A minibinder for a discoidin domain-containing protein from Solirubrobacterales

The most distinctive residue of this site is a leucine, an oily side chain on a loop otherwise crowded with charged and polar neighbors. The loop belongs to a discoidin domain-containing protein from the bacterium Solirubrobacterales, and a 79-residue minibinder is modelled against it. Nothing here has been tested at the bench: the structures and the affinity rankings are all computed.

Target sequence: MAPQPSSGGRGGGGDARPAAPAAQAINLAAGAPKTYDPYKRPGAEFGPAGNAADDDPETVWDVTVPADGESLRVGLVVDLGAAYSLDSLKIRTPTPGYDIELYGAEGKSVPDDILDKRWEHLTDPKNVADGRVVDLKGRSDKKLRLVVLWFTQPKDAADPRVALGEVSFRGTK

Starting binder sequence: QEERGYRYEATLKKGDVYAREYVNGEPKGHIVFPVEKLDEVIERVRTGEFPESLLAAFKSPEKLLEALERAREELRRRQ

Modelled complex:
């Protein structure tokens, strides 16, 4: 017999508070992220969307556009695979300095454009640094299945590229 | 249009409409869409066929609508 533990007992009960649900990492399926280009942005070229959710921040989904001073108006939509109360989003990016806004939707059908009423606007514009965590607690009273990372402002007009190495969500069912 | 600390603009920038709310000079509301959708977006704002949470980010949907209508008049003048 291997060395015996002196005791395996554990105390039960006695906490005065009910357990709060703990946010968990949301496992994304291989096809969860998809490019969202509802306005067919002229001159845009996109990398593979799966690179944003392949657990390798060195592979990227990206968009490149002409350096014409126009807005990006593209995004990456992520299907979480089920409806969640969202806790947070973490972003790994080699191209920090652009802005994002987040929208969420309850169903699994991607709304036709960003102004579709099925989207819920979750955040004001956030400037992105590598490793940024965007707090989503309490931003919606709904459980959401789709989240779009929506890009409007590049770092600057001379360098309009956006690249995402990894997006990671936490939430509760 | 210019309540204390709040300002609404919709501007035409080569192929796009930018609609913004400024609070004390800082942009808070931000909508960007192609100019070809301007008539449609005006109607969506007018009828409430628009994300409600985005309208709540703009203090006044009526002032947003006024700004969009001015942008439409400007677009017509350029044509």

That leucine is the target's Leu115. Around it lie the target's Asp113, Asp116 and Lys117, with Tyr39 and His121 close by. A second patch, on strands and a neighboring loop, offers Glu70, Ser71, Arg73, Asp99, Glu101, Thr152 and Gln153. In the starting model, the binder's Phe33, Val41, Phe50 and Pro51 pack on Leu115, while its Asp16 pairs with Arg73. Each round below makes one or more replacements in the parent, the best design so far.

Round 1 makes the replacement R44I in the binder's first helix. Arg44 forms a salt bridge with the target's Asp113. Predicted affinity decreases, and the parent stays. The model does not place Ile44 with confidence, but an uncharged side chain cannot answer Asp113, which probably contributes.

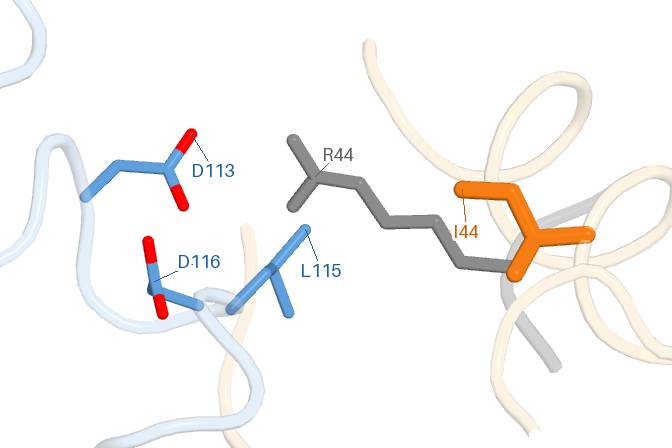
R44I beside the target's Asp113, Leu115 and Asp116, with the old side chain gray, the new one orange and the target's residues blue. In every panel, a dashed line is a polar contact in that particular model; the text goes by what most predictions agree on, which may be fewer bonds.

Round 2 pairs K14S, in a loop, with D16R, on the second strand. Lys14 packs on the target's Glu70; Asp16 hydrogen-bonds to Ser71 and forms a salt bridge with Arg73, despite sitting near the like-charged Glu70. The pair is predicted to be strongly deleterious, so the parent is kept. Neither new side chain has a reliable position. A likely factor is that Arg16 brings positive charge toward Arg73, though the two replacements are not separated.

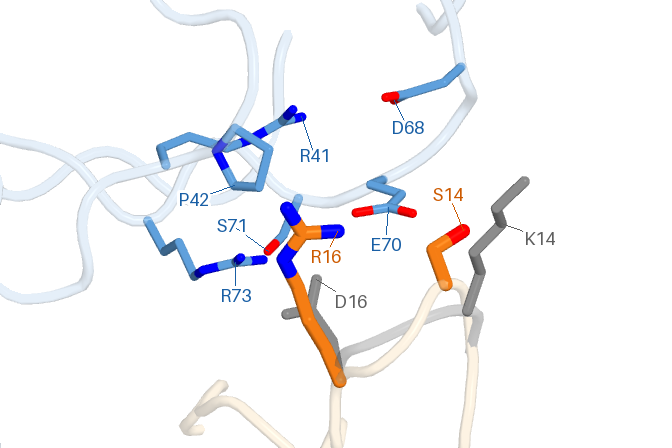
K14S and D16R, laid onto the earlier design's pose, near the target's Arg41, Pro42, Asp68, Glu70, Ser71 and Arg73.

Round 3 returns to the first helix with R44L, where the parent's Arg44 pairs with the target's Asp113. Again predicted affinity decreases, and the parent is unchanged. Leu44 is not confidently placed either; like isoleucine, it has no charge to offer Asp113, which may be why both fall short.

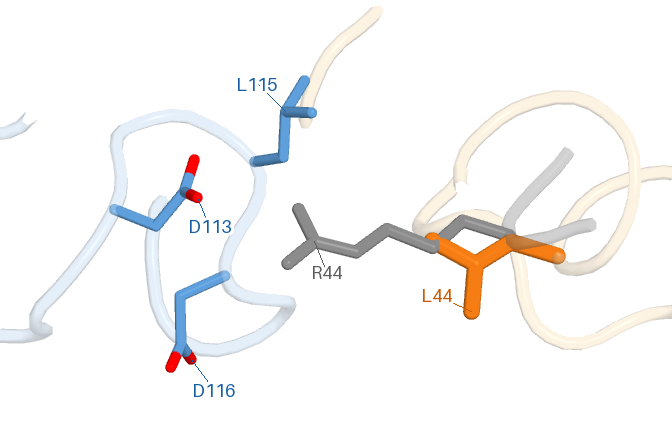
R44L beside the target's Asp113, Leu115 and Asp116.

Round 4 tries S53Y in the second helix. The side chain of Ser53 hydrogen-bonds to the backbone of the target's His121. The replacement is predicted to be deleterious and is not carried forward. No dependable position emerges for Tyr53; its much greater bulk may not suit a place that serine fills.

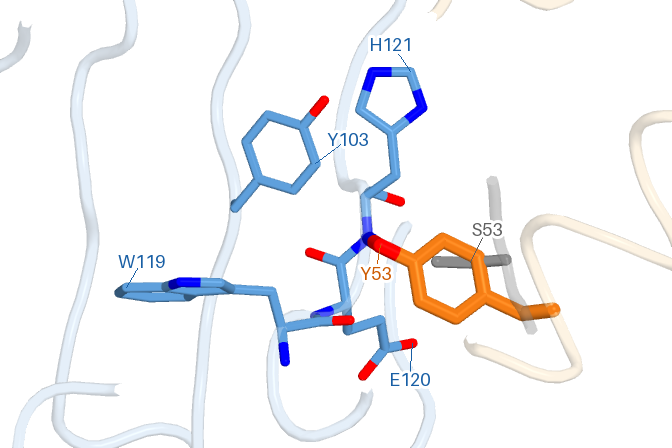
S53Y near the target's Tyr103, Trp119, Glu120 and His121.

Round 5 combines D16L and R20K, both on the second strand, with L54Y in the second helix. Asp16 holds the target's Ser71 and Arg73, Arg20 only brushes Gln153, and Leu54 packs on His121. Predicted affinity decreases, leaving the parent in place. None of the three new side chains is placed reliably. Leu16 has no negative charge for Arg73, a plausible part of the loss, but the round cannot divide the blame.

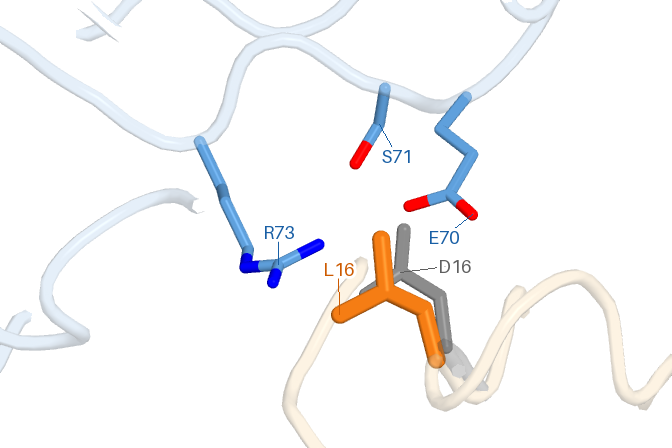
D16L, laid onto the earlier design's pose, near the target's Glu70, Ser71 and Arg73.

Round 6 makes G29A on the third strand, where Gly29 has no lasting contact with the target. The replacement is predicted to be beneficial, and the design carrying Ala29 becomes the parent. Ala29 lightly touches the target's Glu101, His121 and Pro125. Elsewhere, the binder's Phe33 now packs on Tyr39 and its Glu49 on Lys117. The extra methyl group may help by adding a little nonpolar surface.

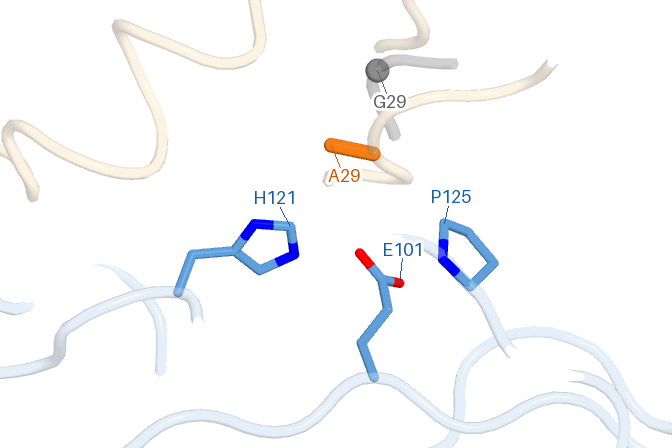
G29A near the target's Glu101, His121 and Pro125.

Round 7 replaces a loop proline, P51H. Pro51 packs on the target's Leu115, Asp116 and Lys117. Predicted affinity decreases sharply, and the parent remains. His51 has no trustworthy position; being more polar than proline, it is probably a poorer partner for Leu115.

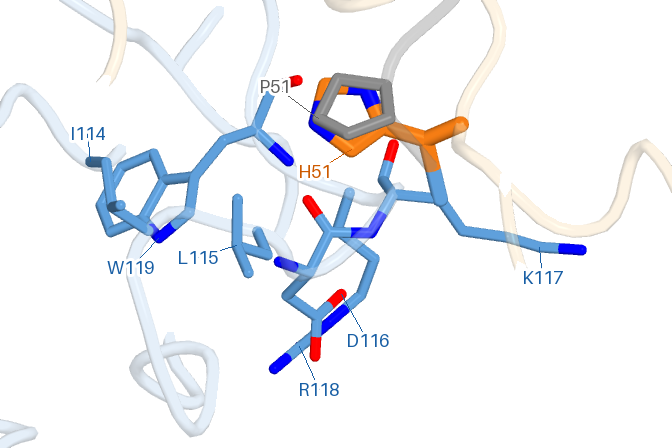
P51H near the target's Ile114, Leu115, Asp116, Lys117, Arg118 and Trp119.

Round 8 joins P27F and F33A, on the third strand, with A57D in the second helix. Pro27 grazes the target's Asp124 and Pro125, Phe33 packs on Tyr39 and Leu115, and Ala57 makes no stable contact. Together they are predicted to be strongly deleterious, and the parent is retained. The new side chains are all uncertain in the model. Alanine is too small to replace much of phenylalanine's nonpolar surface, a likely but unisolated cause.

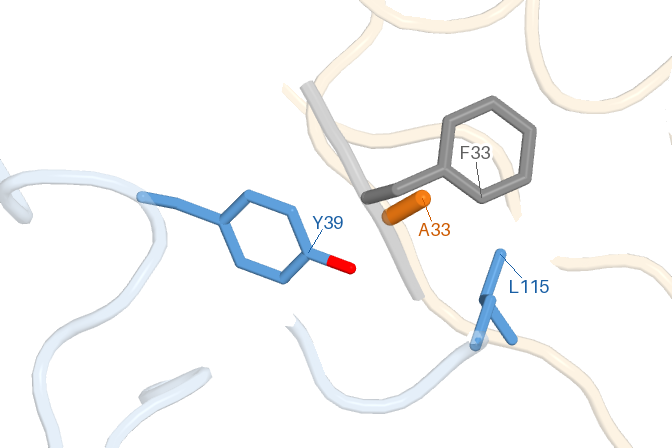
F33A beside the target's Tyr39 and Leu115.

Round 9 is K28Y on the third strand, where Lys28 forms a salt bridge with the target's Asp124. This replacement is predicted to be deleterious, so Lys28 stays. Tyr28 finds no lasting contact, and the binder also loses packing of Phe33 on Tyr39 and of Ser53 on His121. Tyrosine's lack of positive charge probably matters opposite Asp124.

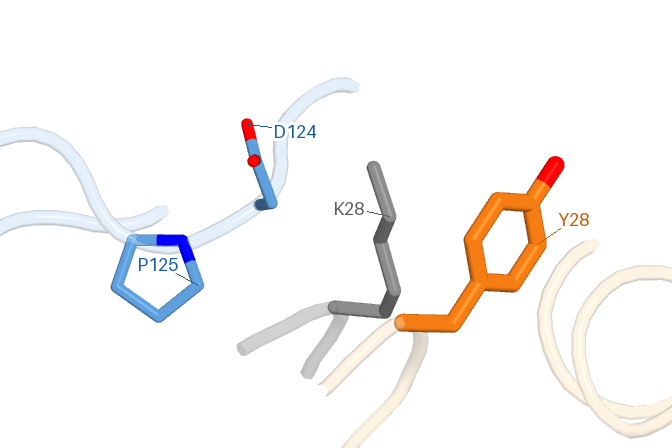
K28Y near the target's Asp124 and Pro125.

Round 10 makes F50I in the loop before the second helix. Phe50 packs on the target's Leu115. Predicted affinity increases by a large margin, and the design with Ile50 is the new parent. Yet Ile50 only skims Leu115 and Lys117, and Phe33 loses its packing on Tyr39 and Leu115. In the other patch, the side chain of Lys13 hydrogen-bonds to the backbone of Gly69, and the backbones of Lys14 and Gly15 hydrogen-bond to Glu70, while Lys14 no longer packs there. These mixed changes do not clearly explain so large a gain.

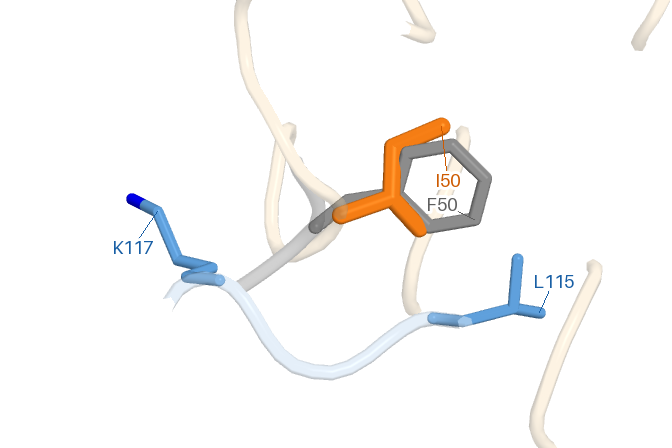
F50I near the target's Leu115 and Lys117.

Round 11 changes two neighbors in that loop, G48R and E49D. Gly48 lightly touches the target's Lys117; Glu49 does the same to Leu115 and Lys117. The pair is predicted to be beneficial and is carried forward into the parent. Arg48 and Asp49 keep the same slight contacts as their predecessors, so the contacts offer no explanation.

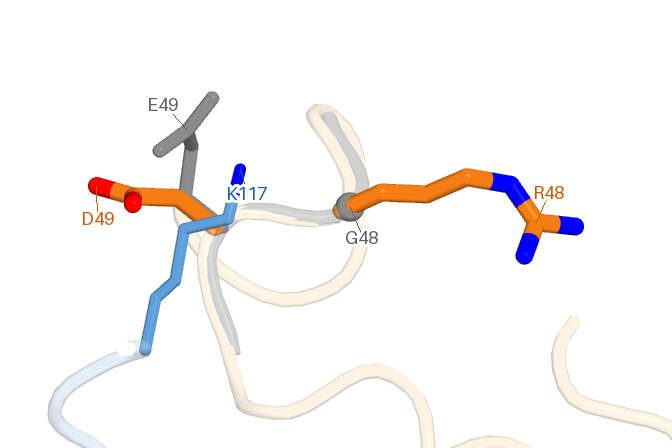
G48R and E49D near the target's Lys117.

Round 12 brings together Y18R and E21L, on the second strand, and H30E, on the third. Tyr18 packs on and hydrogen-bonds to the target's Gln153. Glu21 has no stable contact. His30 hydrogen-bonds to Glu101 and Thr152 and packs on Pro125 and Thr152. Predicted affinity increases, and all three replacements enter the parent. Arg18 merely brushes Ser71 and Gln153, and Leu21 remains without a steady contact. Glu30 hydrogen-bonds to Thr152 and Gln153, packs on Thr152, and reaches Glu101 through its backbone despite the like charge. Elsewhere, Asp16 packs on Glu70, Arg20 pairs with Asp99 and Lys28 with Asp124, while Pro34 loses its packing on Arg73. The two salt bridges may help, but no single replacement can claim the gain.

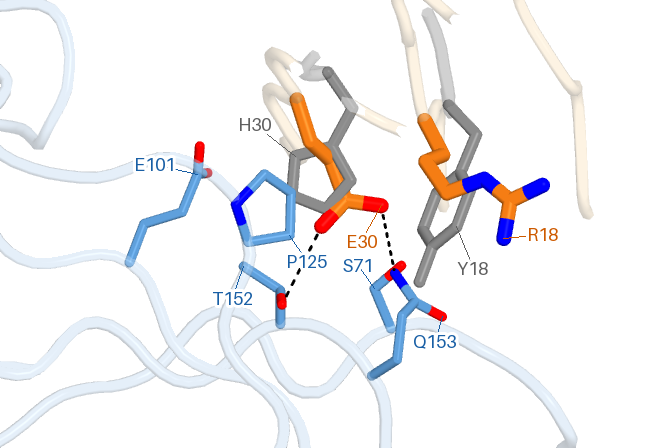
Y18R and H30E near the target's Ser71, Glu101, Pro125, Thr152 and Gln153.

Round 13 tests F33E on the third strand, where Phe33 packs on the target's Tyr39. It is predicted to be neutral, and the parent keeps Phe33. Glu33 hydrogen-bonds to Tyr39 and packs on both Tyr39 and Leu115; Lys13 also gains a hydrogen bond to Gln153, and Pro34 packs on Arg73. Keeping hold of Tyr39 by polar means may offset the lost aromatic ring.

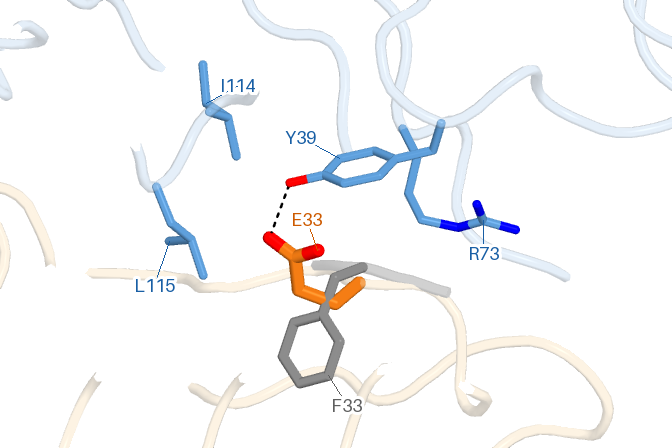
F33E near the target's Tyr39, Arg73, Ile114 and Leu115.

Round 14 groups D16Y on the second strand, P27W on the third and I50Q in the loop. Asp16 packs on the target's Glu70 and Ser71, hydrogen-bonds to Ser71 and its backbone, and pairs with Arg73. Pro27 packs on Pro125, and Ile50 skims Leu115 and Lys117. The trio is predicted to be strongly deleterious; the parent stands. Tyr16 keeps only packing on Arg73, Trp27 packs on Asp99 and Pro125, and Gln50 touches what Ile50 did. New links from Lys13 to Glu70, Arg20 to Gln153 and Asp49 to Lys117 come as Gly15 loses Glu70, Arg20 loses Asp99 and Lys28 loses Asp124. Loss of Asp16's charge is a reasonable suspect, not a proven one.

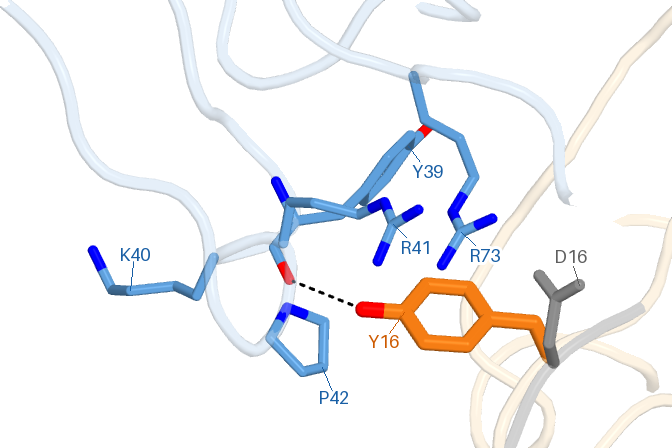
D16Y, with the old binder laid onto the new pose, near the target's Tyr39, Lys40, Arg41, Pro42 and Arg73.

Round 15 combines E30G on the third strand, I50W in the loop and L54F in the second helix. Glu30 holds the target's Thr152 and Gln153 and reaches Glu101 through its backbone; Ile50 skims Leu115 and Lys117; Leu54 packs on His121. Predicted affinity drops sharply, and the parent is kept. Trp50 packs on Leu115 and Phe54 on His121, while Gly30 has only a backbone hydrogen bond to His121. Arg18, Arg20 and Ile31 gain contacts, but Gly15, Asp16 and Val32 lose some. Glycine has no side chain with which to hold Thr152 and Gln153, which may outweigh the added aromatic packing.

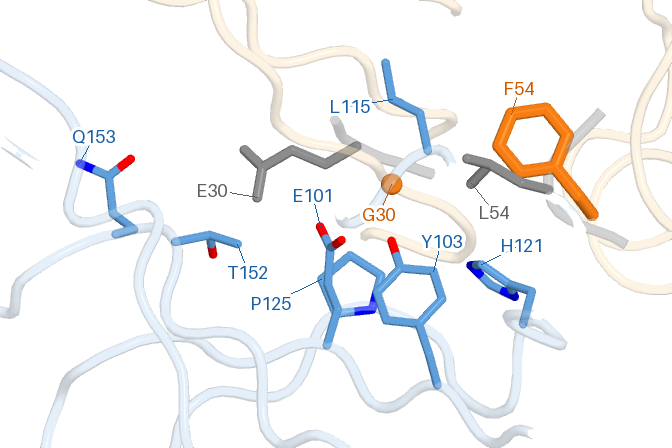
E30G and L54F near the target's Glu101, Tyr103, Leu115, His121, Pro125, Thr152 and Gln153.

Round 16 puts K13E and K14Q, in a loop, together with V41S in the first helix. Lys13 brushes the target's Gly69 and Glu70, Lys14 brushes Glu70, and Val41 packs on Leu115. The combination is predicted to be deleterious, and the parent does not change. Glu13 hydrogen-bonds to Ser71, Gln14 packs on Glu70 and Pro34 on Arg73, but Gly15 loses its backbone hydrogen bond to Glu70 and Ser41 only grazes Leu115. Serine's small, polar side chain is probably a weaker match for that leucine, though the loss is shared among three replacements.

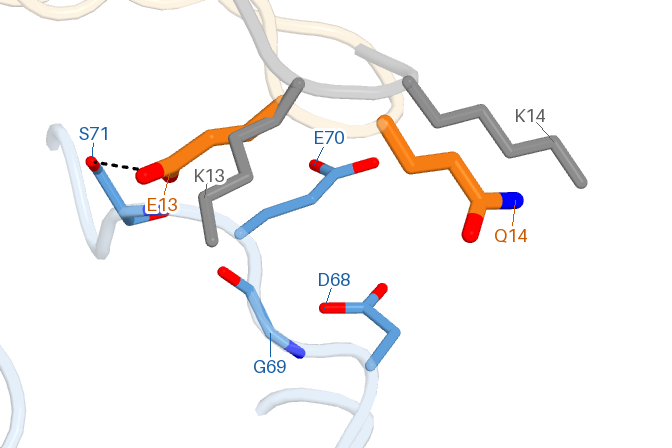
K13E and K14Q near the target's Asp68, Gly69, Glu70 and Ser71.

Round 17 makes K14Q in the loop, R18Y on the second strand and D49E in the loop before the second helix. Lys14 brushes the target's Glu70, Arg18 brushes Ser71 and Gln153, and Asp49 brushes Leu115 and Lys117. Predicted affinity decreases, and the parent holds. Tyr18 packs on and hydrogen-bonds to Gln153, Gln14 grazes Asp68 and Glu70, and Glu49 touches what Asp49 did. Glu30 gains packing on Pro125 and Pro34 on Arg73. Against that, Gly15 loses its hydrogen bond to Glu70, and Asp16 loses its packing there and its hydrogen bond to the backbone of Ser71. Removing Lys14's positive charge beside Glu70 may contribute.

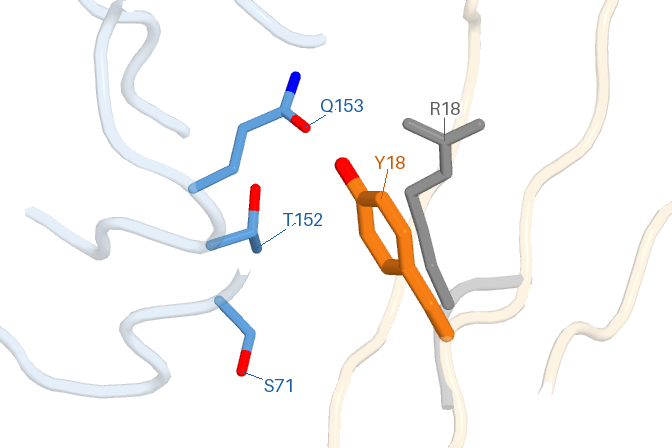
R18Y near the target's Ser71, Thr152 and Gln153.

The overall best is therefore the parent set in round 12, carrying Y18R, E21L, G29A, H30E, G48R, E49D and F50I. It is predicted to bind far more strongly than the starting design.

Final binder sequence: QEERGYRYEATLKKGDVRARLYVNGEPKAEIVFPVEKLDEVIERVRTRDIPESLLAAFKSPEKLLEALERAREELRRRQ

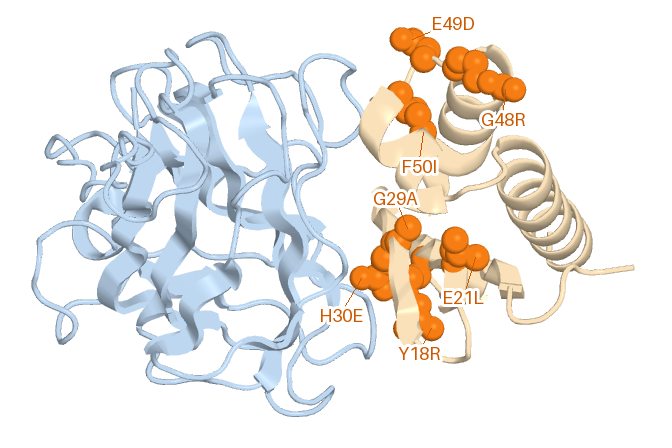
The whole final complex, target pale blue and binder pale orange, with the side chains that differ from the start as orange spheres.

What does this target want from a binder? Around Leu115, the predictions favor compact nonpolar side chains: proline at 51, where histidine alone costs much, and isoleucine at 50, which alone improves greatly on phenylalanine. Tryptophan and glutamine at 50 appear only in losing groups, so their own effects are unknown, as is that of serine at 41. Position 33 is more forgiving: glutamate matches phenylalanine, while alanine fares badly only in company.

Charge should answer charge. The predictions favor arginine at 44 opposite Asp113 and lysine at 28 opposite Asp124, both supported by single replacements. Aspartate at 16, facing Ser71 and Arg73, is never bettered by arginine, leucine or tyrosine, though each arrives with other changes. Lysine at 14 and glutamate at 30 look worth keeping on similarly shared evidence. Near His121, keep serine at 53; leucine at 54 is the cautious choice.

Avoid uncharged replacements at 44 and 28, and bulk at 53. Above all, do not equate more contact with better predicted affinity: Ile50 touches less than Phe50 yet ranks far higher.